# Side-chain replacements in an antibody Fv against a Bacillus MarR family regulator

## The starting interface

The starting design is an antibody Fv modelled against a largely helical surface of a MarR family transcriptional regulator from Bacillus. All structures and binding effects here are predictions, not measurements, and may be mistaken.

Target: MENKKSIEFLSDYSWKGKDREQIIQEMELEDYEQKYLDQAMQELVAEGKYTGYHLDRRILLLIDMHEDEDDFDEDDVVYIR

Starting design: VH: QVQLQESGPGLVKPSETLSLTCTVSGFSMKGAFWHWVRQAPGKGLEWLGVILPGGHKFYNTPFTSRLTISVDTSKNQFSLKLSSVTAADTAVYYCAREARDTIDHWGQGTLVTVSS VL: EIVLTQSPDFQSVTPKEKVTITCRASQSVDDSLHWYQQKPDQSPKLLIKHASQSVSGIPSRFSGSGSGTDFTLTINSLEAEDAATYYCQQDGSLPLTFGQGTKLEIK

Here is the predicted structure of the unmutated complex.
């Protein structure tokens, strides 16, 4: 599975004040990521964090905590541009 | 009590591969980010990269061609390999745990010297 | 890459005095900035997280302030044991970066 968002985009993107559908479209979230979006947003709002970087990392963390790790991405390197 | 301990050879020859293991005790590796950071003698801290137990990784740009970080959750360990080393890679290497978007635990550090 | 510039690089200080160390980020990191203490031959230790939040086990004389690009670590009444190098670190974007460090010595 390819990394579908650049690190530069994620660091510059703000989801503050945007609704769920706008975030899904703008961050190009897949179905398996959308499963954790509401929980990630709720946690990050309480923490005052609104960048695409923090949201992407929180979704990855929640996937890691709750999914079978053996089914993860074969290409496991995500480069900083 | 969470503890991280780096282990591996303290001396590596130029052009060879530096290989280190971090052993984590008192803590499950799931639900956290696991970092490698280094510090050249008398210099500041340099972030190398991070891994999630599920295998997702992020490497700092200068290291993308030489660095491999891996995790073995059954042993509660994660590791670092840095290929084609030079004297510029001489440093104290730290493993570290990130929880809640903050690195809150560091290993003791291990000095790796690259010398003929 | 976000560059963190600390000031001063070095300061020699008398015990009981107030010490202020600054960190300036080249771009906004909101409150995603943390402070670490590193004593000689030891690993870094987290002092302040998310710009201004206290950390369990850290003396109350350490405090942090700021947001965006300008951040300050304050030691309100310096103790001899506070001689160390202090680093700011940001995680508002990748790569994670550290300031160059501020070394404090006791007069």

Binder residues are marked HC (heavy chain) or LC (light chain), and unmarked residues belong to the target. Numbering is sequential along each chain.

CDR-H1 and CDR-H2 surround the target's Asp64 and cover the neighbouring Leu60 and Leu61. Acidic side chains in CDR-H3 pair with Lys49, Arg57 and Arg58, while the light chain meets His54 and a patch formed by Ile7, Tyr53 and Ile80. Each variant is built on, and compared with, the current lead, initially this design.

## The heavy-chain loops

In silico, HC Gly31 to Ala should lower affinity for the target. This CDR-H1 glycine hydrogen-bonds to Asp64 through its backbone, and the variant has no reliable bound arrangement. An added methyl group may crowd the site or disfavor the backbone shape that makes the bond.

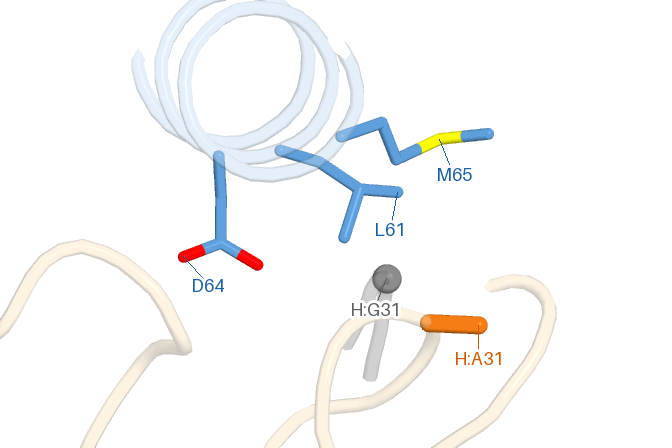
HC Gly31 to Ala, overlaid on the earlier pose near Leu61, Asp64 and Met65, with the old side chain gray, the new one orange and target residues blue. Dashes in these pictures mark polar contacts in a single prediction; the discussion ignores those that don't recur across predictions.

After HC Phe33 to Asp, the binder is expected to bind more loosely. The CDR-H1 ring rests against Arg57 and Leu61, whereas the variant cannot be placed with confidence. A short, charged side chain is presumably a poor cover for leucine and the hydrocarbon stem of arginine, even with a positive charge nearby.

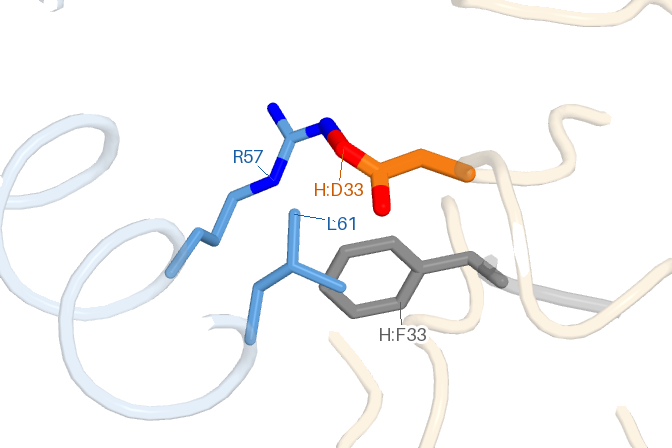
HC Phe33 to Asp, with target Arg57 and Leu61.

With HC Glu98 to Trp, the Fv is predicted to bind far more loosely. The CDR-H3 glutamate forms a salt bridge with Arg57, which tryptophan cannot do. The variant's position is uncertain, so lost charge pairing and added bulk are both plausible causes.

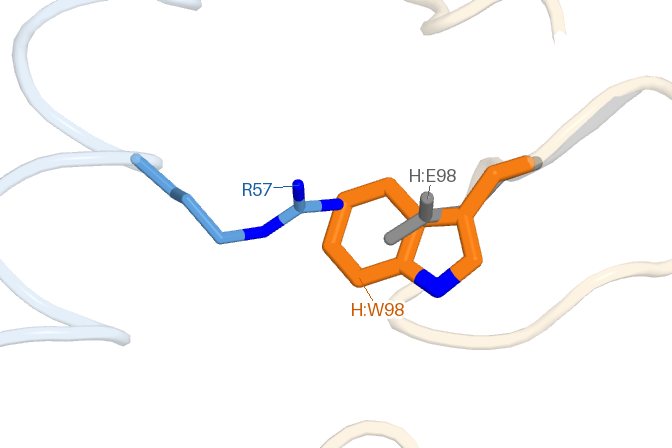
HC Glu98 to Trp, overlaid on the earlier pose beside target Arg57.

Comparing HC Arg100 to Asn with the current lead, the predicted binding advantage goes to the lead. This CDR-H3 arginine lies close to the like-charged Arg58, yet a neutral replacement yields no dependable model of the complex. The starting contacts do not explain the result.

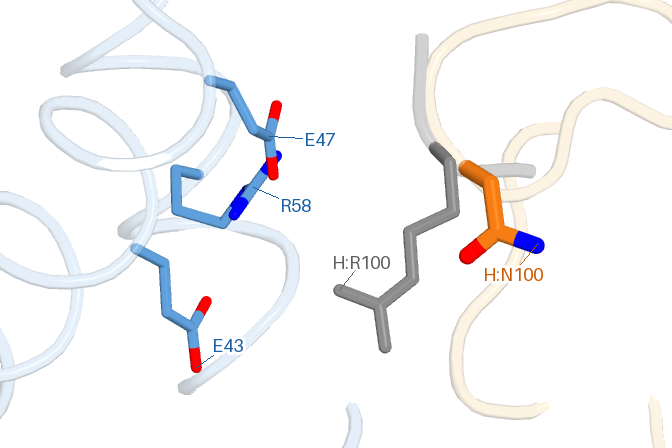
HC Arg100 to Asn, with target Glu43, Glu47 and Arg58.

Carrying HC Lys57 to Asp, the variant is predicted to be a weaker binder than the current lead. The CDR-H2 lysine lies against Asp76 and Val77 and forms a salt bridge with the former. The new contacts are unresolved, but charge reversal could turn that attraction into repulsion.

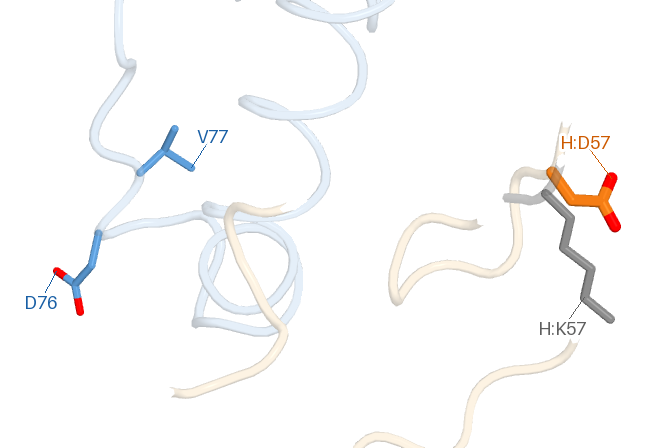
HC Lys57 to Asp, with target Asp76 and Val77.

In silico, HC Arg100 to Gly should reduce affinity. Removing the side chain removes the like charge beside Arg58, but again leaves the binding mode uncertain. Together with the asparagine variant, this suggests that arginine's length or charge supplies something that outweighs the repulsion.

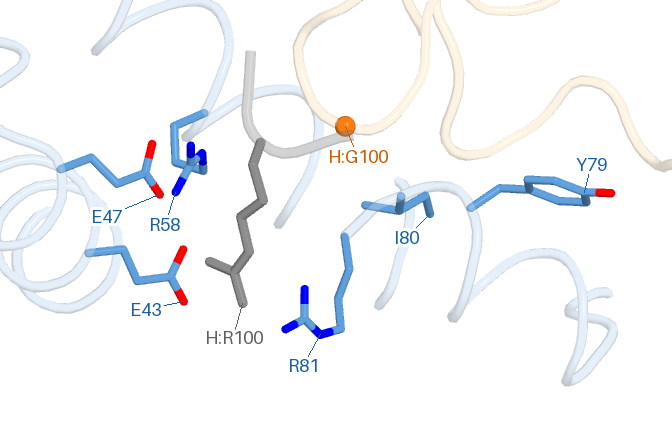
HC Arg100 to Gly, with target residues including Glu43, Glu47 and Arg58.

After HC Gly31 to Ser, binding is expected to be looser. The backbone bond to Asp64 cannot be confirmed, because the variant settles into no trustworthy orientation. Small polar and nonpolar replacements both fare worse, suggesting a need for glycine's size or flexibility. The starting design remains the current lead.

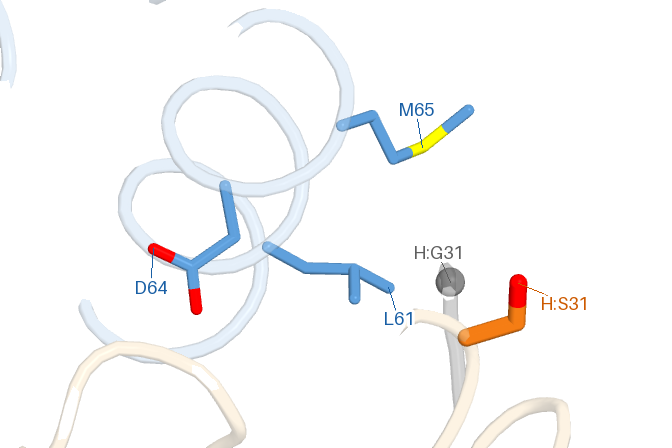
HC Gly31 to Ser, with target Leu61, Asp64 and Met65.

## The light-chain loops and neighbouring CDR-H3

With LC Asp91 to Ile, the Fv is predicted to bind more tightly, and this variant becomes the current lead. The CDR-L3 aspartate makes a backbone hydrogen bond to His54, while isoleucine only grazes Tyr53, His54 and Arg57. Elsewhere, HC Arg100 gains contact with Arg58, HC Asp101 exchanges its Lys49 salt bridge for a hydrogen bond to His54, and HC Lys30 loses contact with Met65. The isoleucine's own contacts explain little, so the benefit may come from a resettling of the interface.

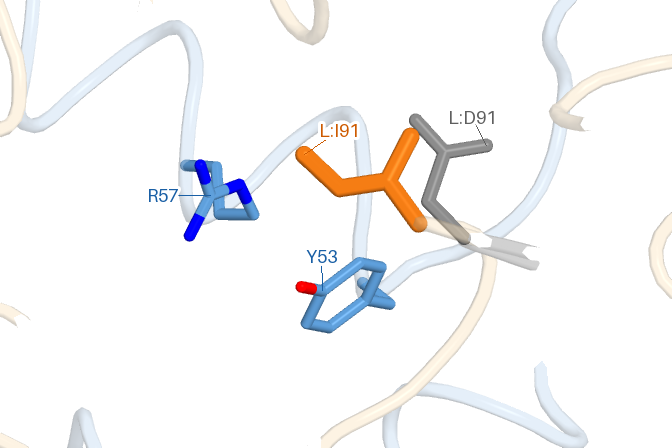
LC Asp91 to Ile, with target Tyr53 and Arg57.

Comparing LC Leu94 to Gln with the current lead, a large predicted binding advantage goes to the variant, which is carried forward. In CDR-L3, leucine touches Ile7, Tyr53 and Ile80, and glutamine keeps Ile7 and Tyr53. LC Ile91 now makes the backbone bond to His54 and rests against Arg57, and HC Thr73 gains a hydrogen bond to Glu69, although HC Asp101 loses its bond to His54. Glutamine may preserve useful packing while offering a polar tip, but its local contacts do not account for so large an effect.

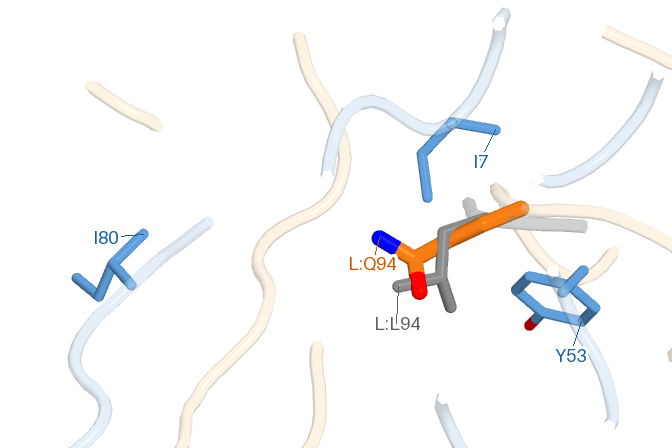
LC Leu94 to Gln, with target Ile7, Tyr53 and Ile80.

Carrying LC Ser32 to Asn, the variant is expected to be a weaker binder than the current lead. Either side chain hydrogen-bonds to His54 from CDR-L1, and asparagine also presses against it. However, Lys49 loses its salt bridge with LC Asp31 and its hydrogen bond with LC His50, pairing with HC Asp101 instead. The bond from HC Thr73 to Glu69 also disappears. The larger side chain appears to disturb the surrounding polar network.

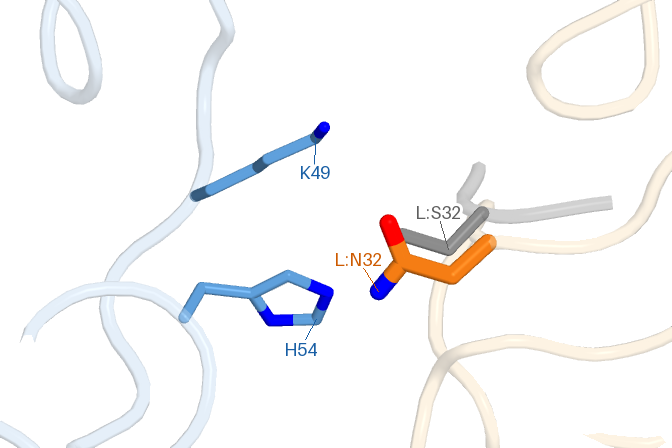
LC Ser32 to Asn, with target Lys49 and His54.

In silico, LC Ser93 to His should lower affinity. The CDR-L3 serine hydrogen-bonds to Ser11, which histidine merely lies against. The contacts of LC Ile91 with Arg57 and HC Thr73 with Glu69 are also lost. A small hydroxyl seems to suit this spacing better than a ring.

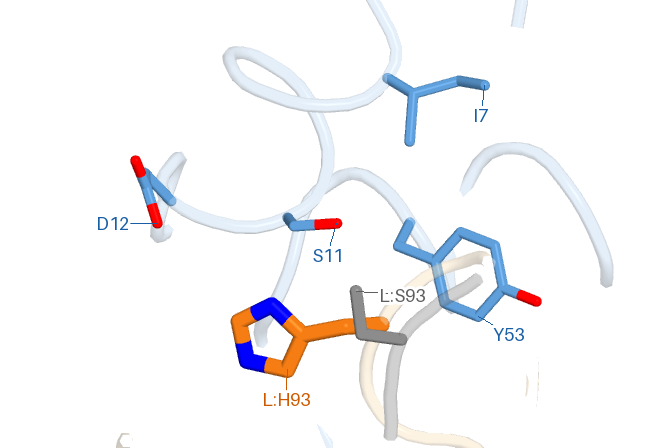
LC Ser93 to His, with target Ile7, Ser11, Asp12 and Tyr53.

After HC Arg100 to Glu, the binder is predicted to hold the target more loosely. In the current lead, the arginine forms a salt bridge with Glu43 and lies along Arg58 and Leu61, whereas glutamate finds no consistent partner. Hydrogen bonds from HC Lys30 to the Glu67 backbone, HC Thr73 to Glu69 and LC His50 to Lys49 are lost too. A need for both reach and positive charge would fit the asparagine, glycine and glutamate results.

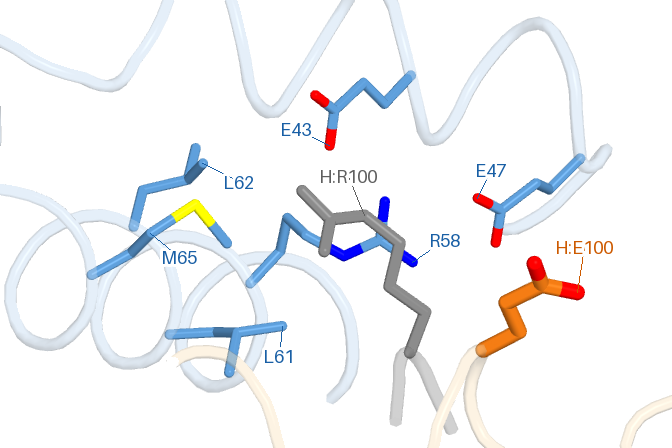
HC Arg100 to Glu, with target residues including Glu43, Glu47, Arg58 and Leu61.

## CDR-H2 and target Asp64

With HC Pro53 to Ser, tighter binding is predicted, and the variant becomes the current lead. Proline only rests against Asp64, while serine hydrogen-bonds to it through both backbone and side chain. Serine has an amide hydrogen and a hydroxyl that proline lacks, which probably explains the benefit beside a carboxylate. Further along the loop, HC His56 gains contact with Val77, HC Lys57 with Val78 and HC Phe58 with Tyr79.

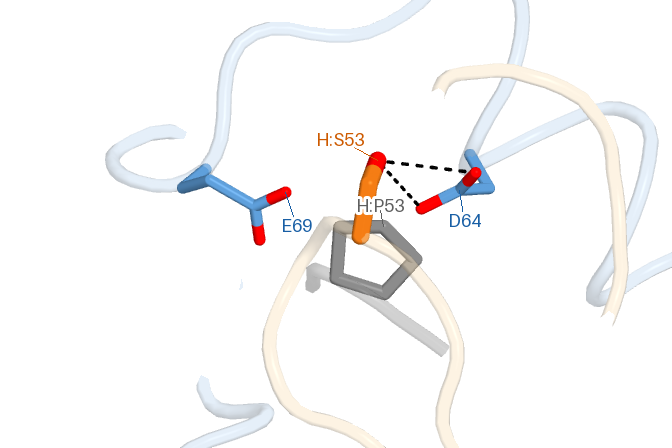
HC Pro53 to Ser, with target Asp64 and Glu69.

Comparing HC Gly54 to Arg with the current lead, predicted binding is about tied, and the replacement is not kept. Arginine retains glycine's backbone bond to Asp64, adds contact with Ile63, Asp64 and Glu67, and hydrogen-bonds to the Glu67 backbone. The cost of ordering and desolvating a long, charged side chain may cancel these additions.

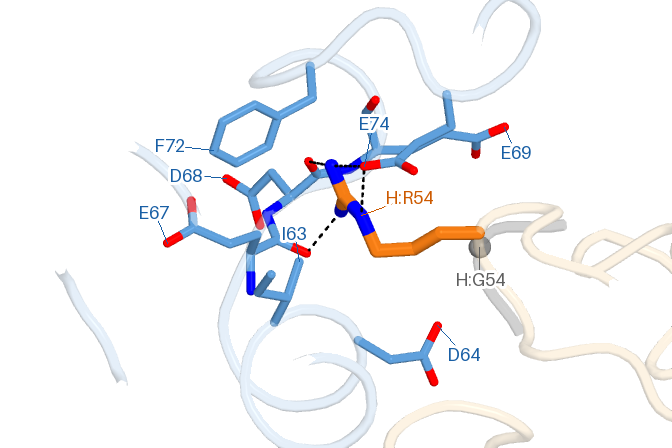
HC Gly54 to Arg, with target residues including Ile63, Asp64 and Glu67.

Carrying HC Leu52 to Asp, the variant is predicted to be a much weaker binder than the current lead. Leucine sits against Leu60 and Asp64, and no convincing complex emerges with aspartate. The replacement plausibly both removes nonpolar cover from Leu60 and puts a negative charge beside Asp64.

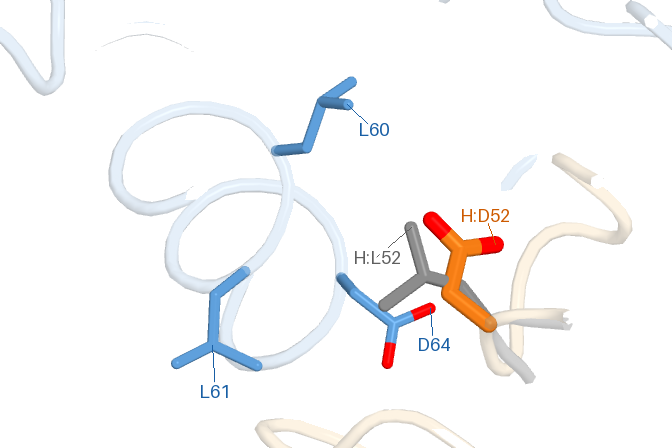
HC Leu52 to Asp, overlaid on the earlier pose near target Leu60, Leu61 and Asp64.

In silico, HC Ser53 to Asp should reduce affinity. The backbone bond to Asp64 survives, but the hydroxyl's bond gives way to a close pairing of negative charges, and HC His56 loses contact with Val77. This suggests that serine's value lies in its side chain as well as its backbone.

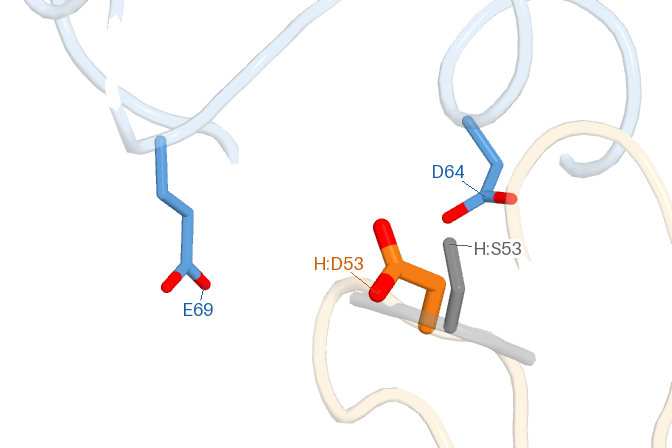
HC Ser53 to Asp, with target Asp64 and Glu69.

## The whole interface

The best design overall carries LC Asp91 to Ile, LC Leu94 to Gln and HC Pro53 to Ser. It is predicted to bind far better than the starting design, and its interface is modelled with confidence.

Final design: VH: QVQLQESGPGLVKPSETLSLTCTVSGFSMKGAFWHWVRQAPGKGLEWLGVILSGGHKFYNTPFTSRLTISVDTSKNQFSLKLSSVTAADTAVYYCAREARDTIDHWGQGTLVTVSS VL: EIVLTQSPDFQSVTPKEKVTITCRASQSVDDSLHWYQQKPDQSPKLLIKHASQSVSGIPSRFSGSGSGTDFTLTINSLEAEDAATYYCQQIGSQPLTFGQGTKLEIK

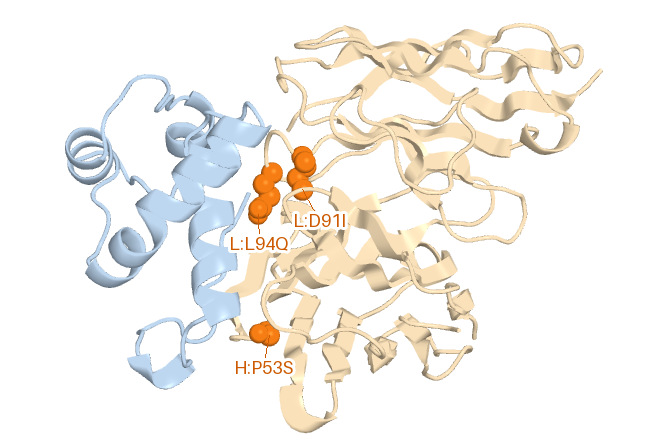
The final complex, with the target pale blue, the binder pale orange and side chains that differ from the start as orange spheres.

Around the target's Asp64, the predictions favor small hydrogen-bond donors: glycine at HC 31, serine at HC 53 and the backbone of HC 54, where arginine is tolerated without clear gain. Over Leu60 and Leu61, they favor the nonpolar HC Leu52 and HC Phe33. The preferred charges are HC Glu98 opposite Arg57, HC Arg100 within reach of Glu43 despite the nearby Arg58, and HC Lys57 toward the loop containing Asp76.

On the light chain, the predictions favor isoleucine at LC 91 beside His54 and Arg57, glutamine at LC 94 against Ile7, Tyr53 and Arg81, and serines at LC 32 and LC 93 to bond with His54 and Ser11. They argue against acidic replacements at HC 33, 52, 53, 57 and 100, against shortening HC Arg100, and against added bulk at HC 31, HC 98, LC 32 and LC 93.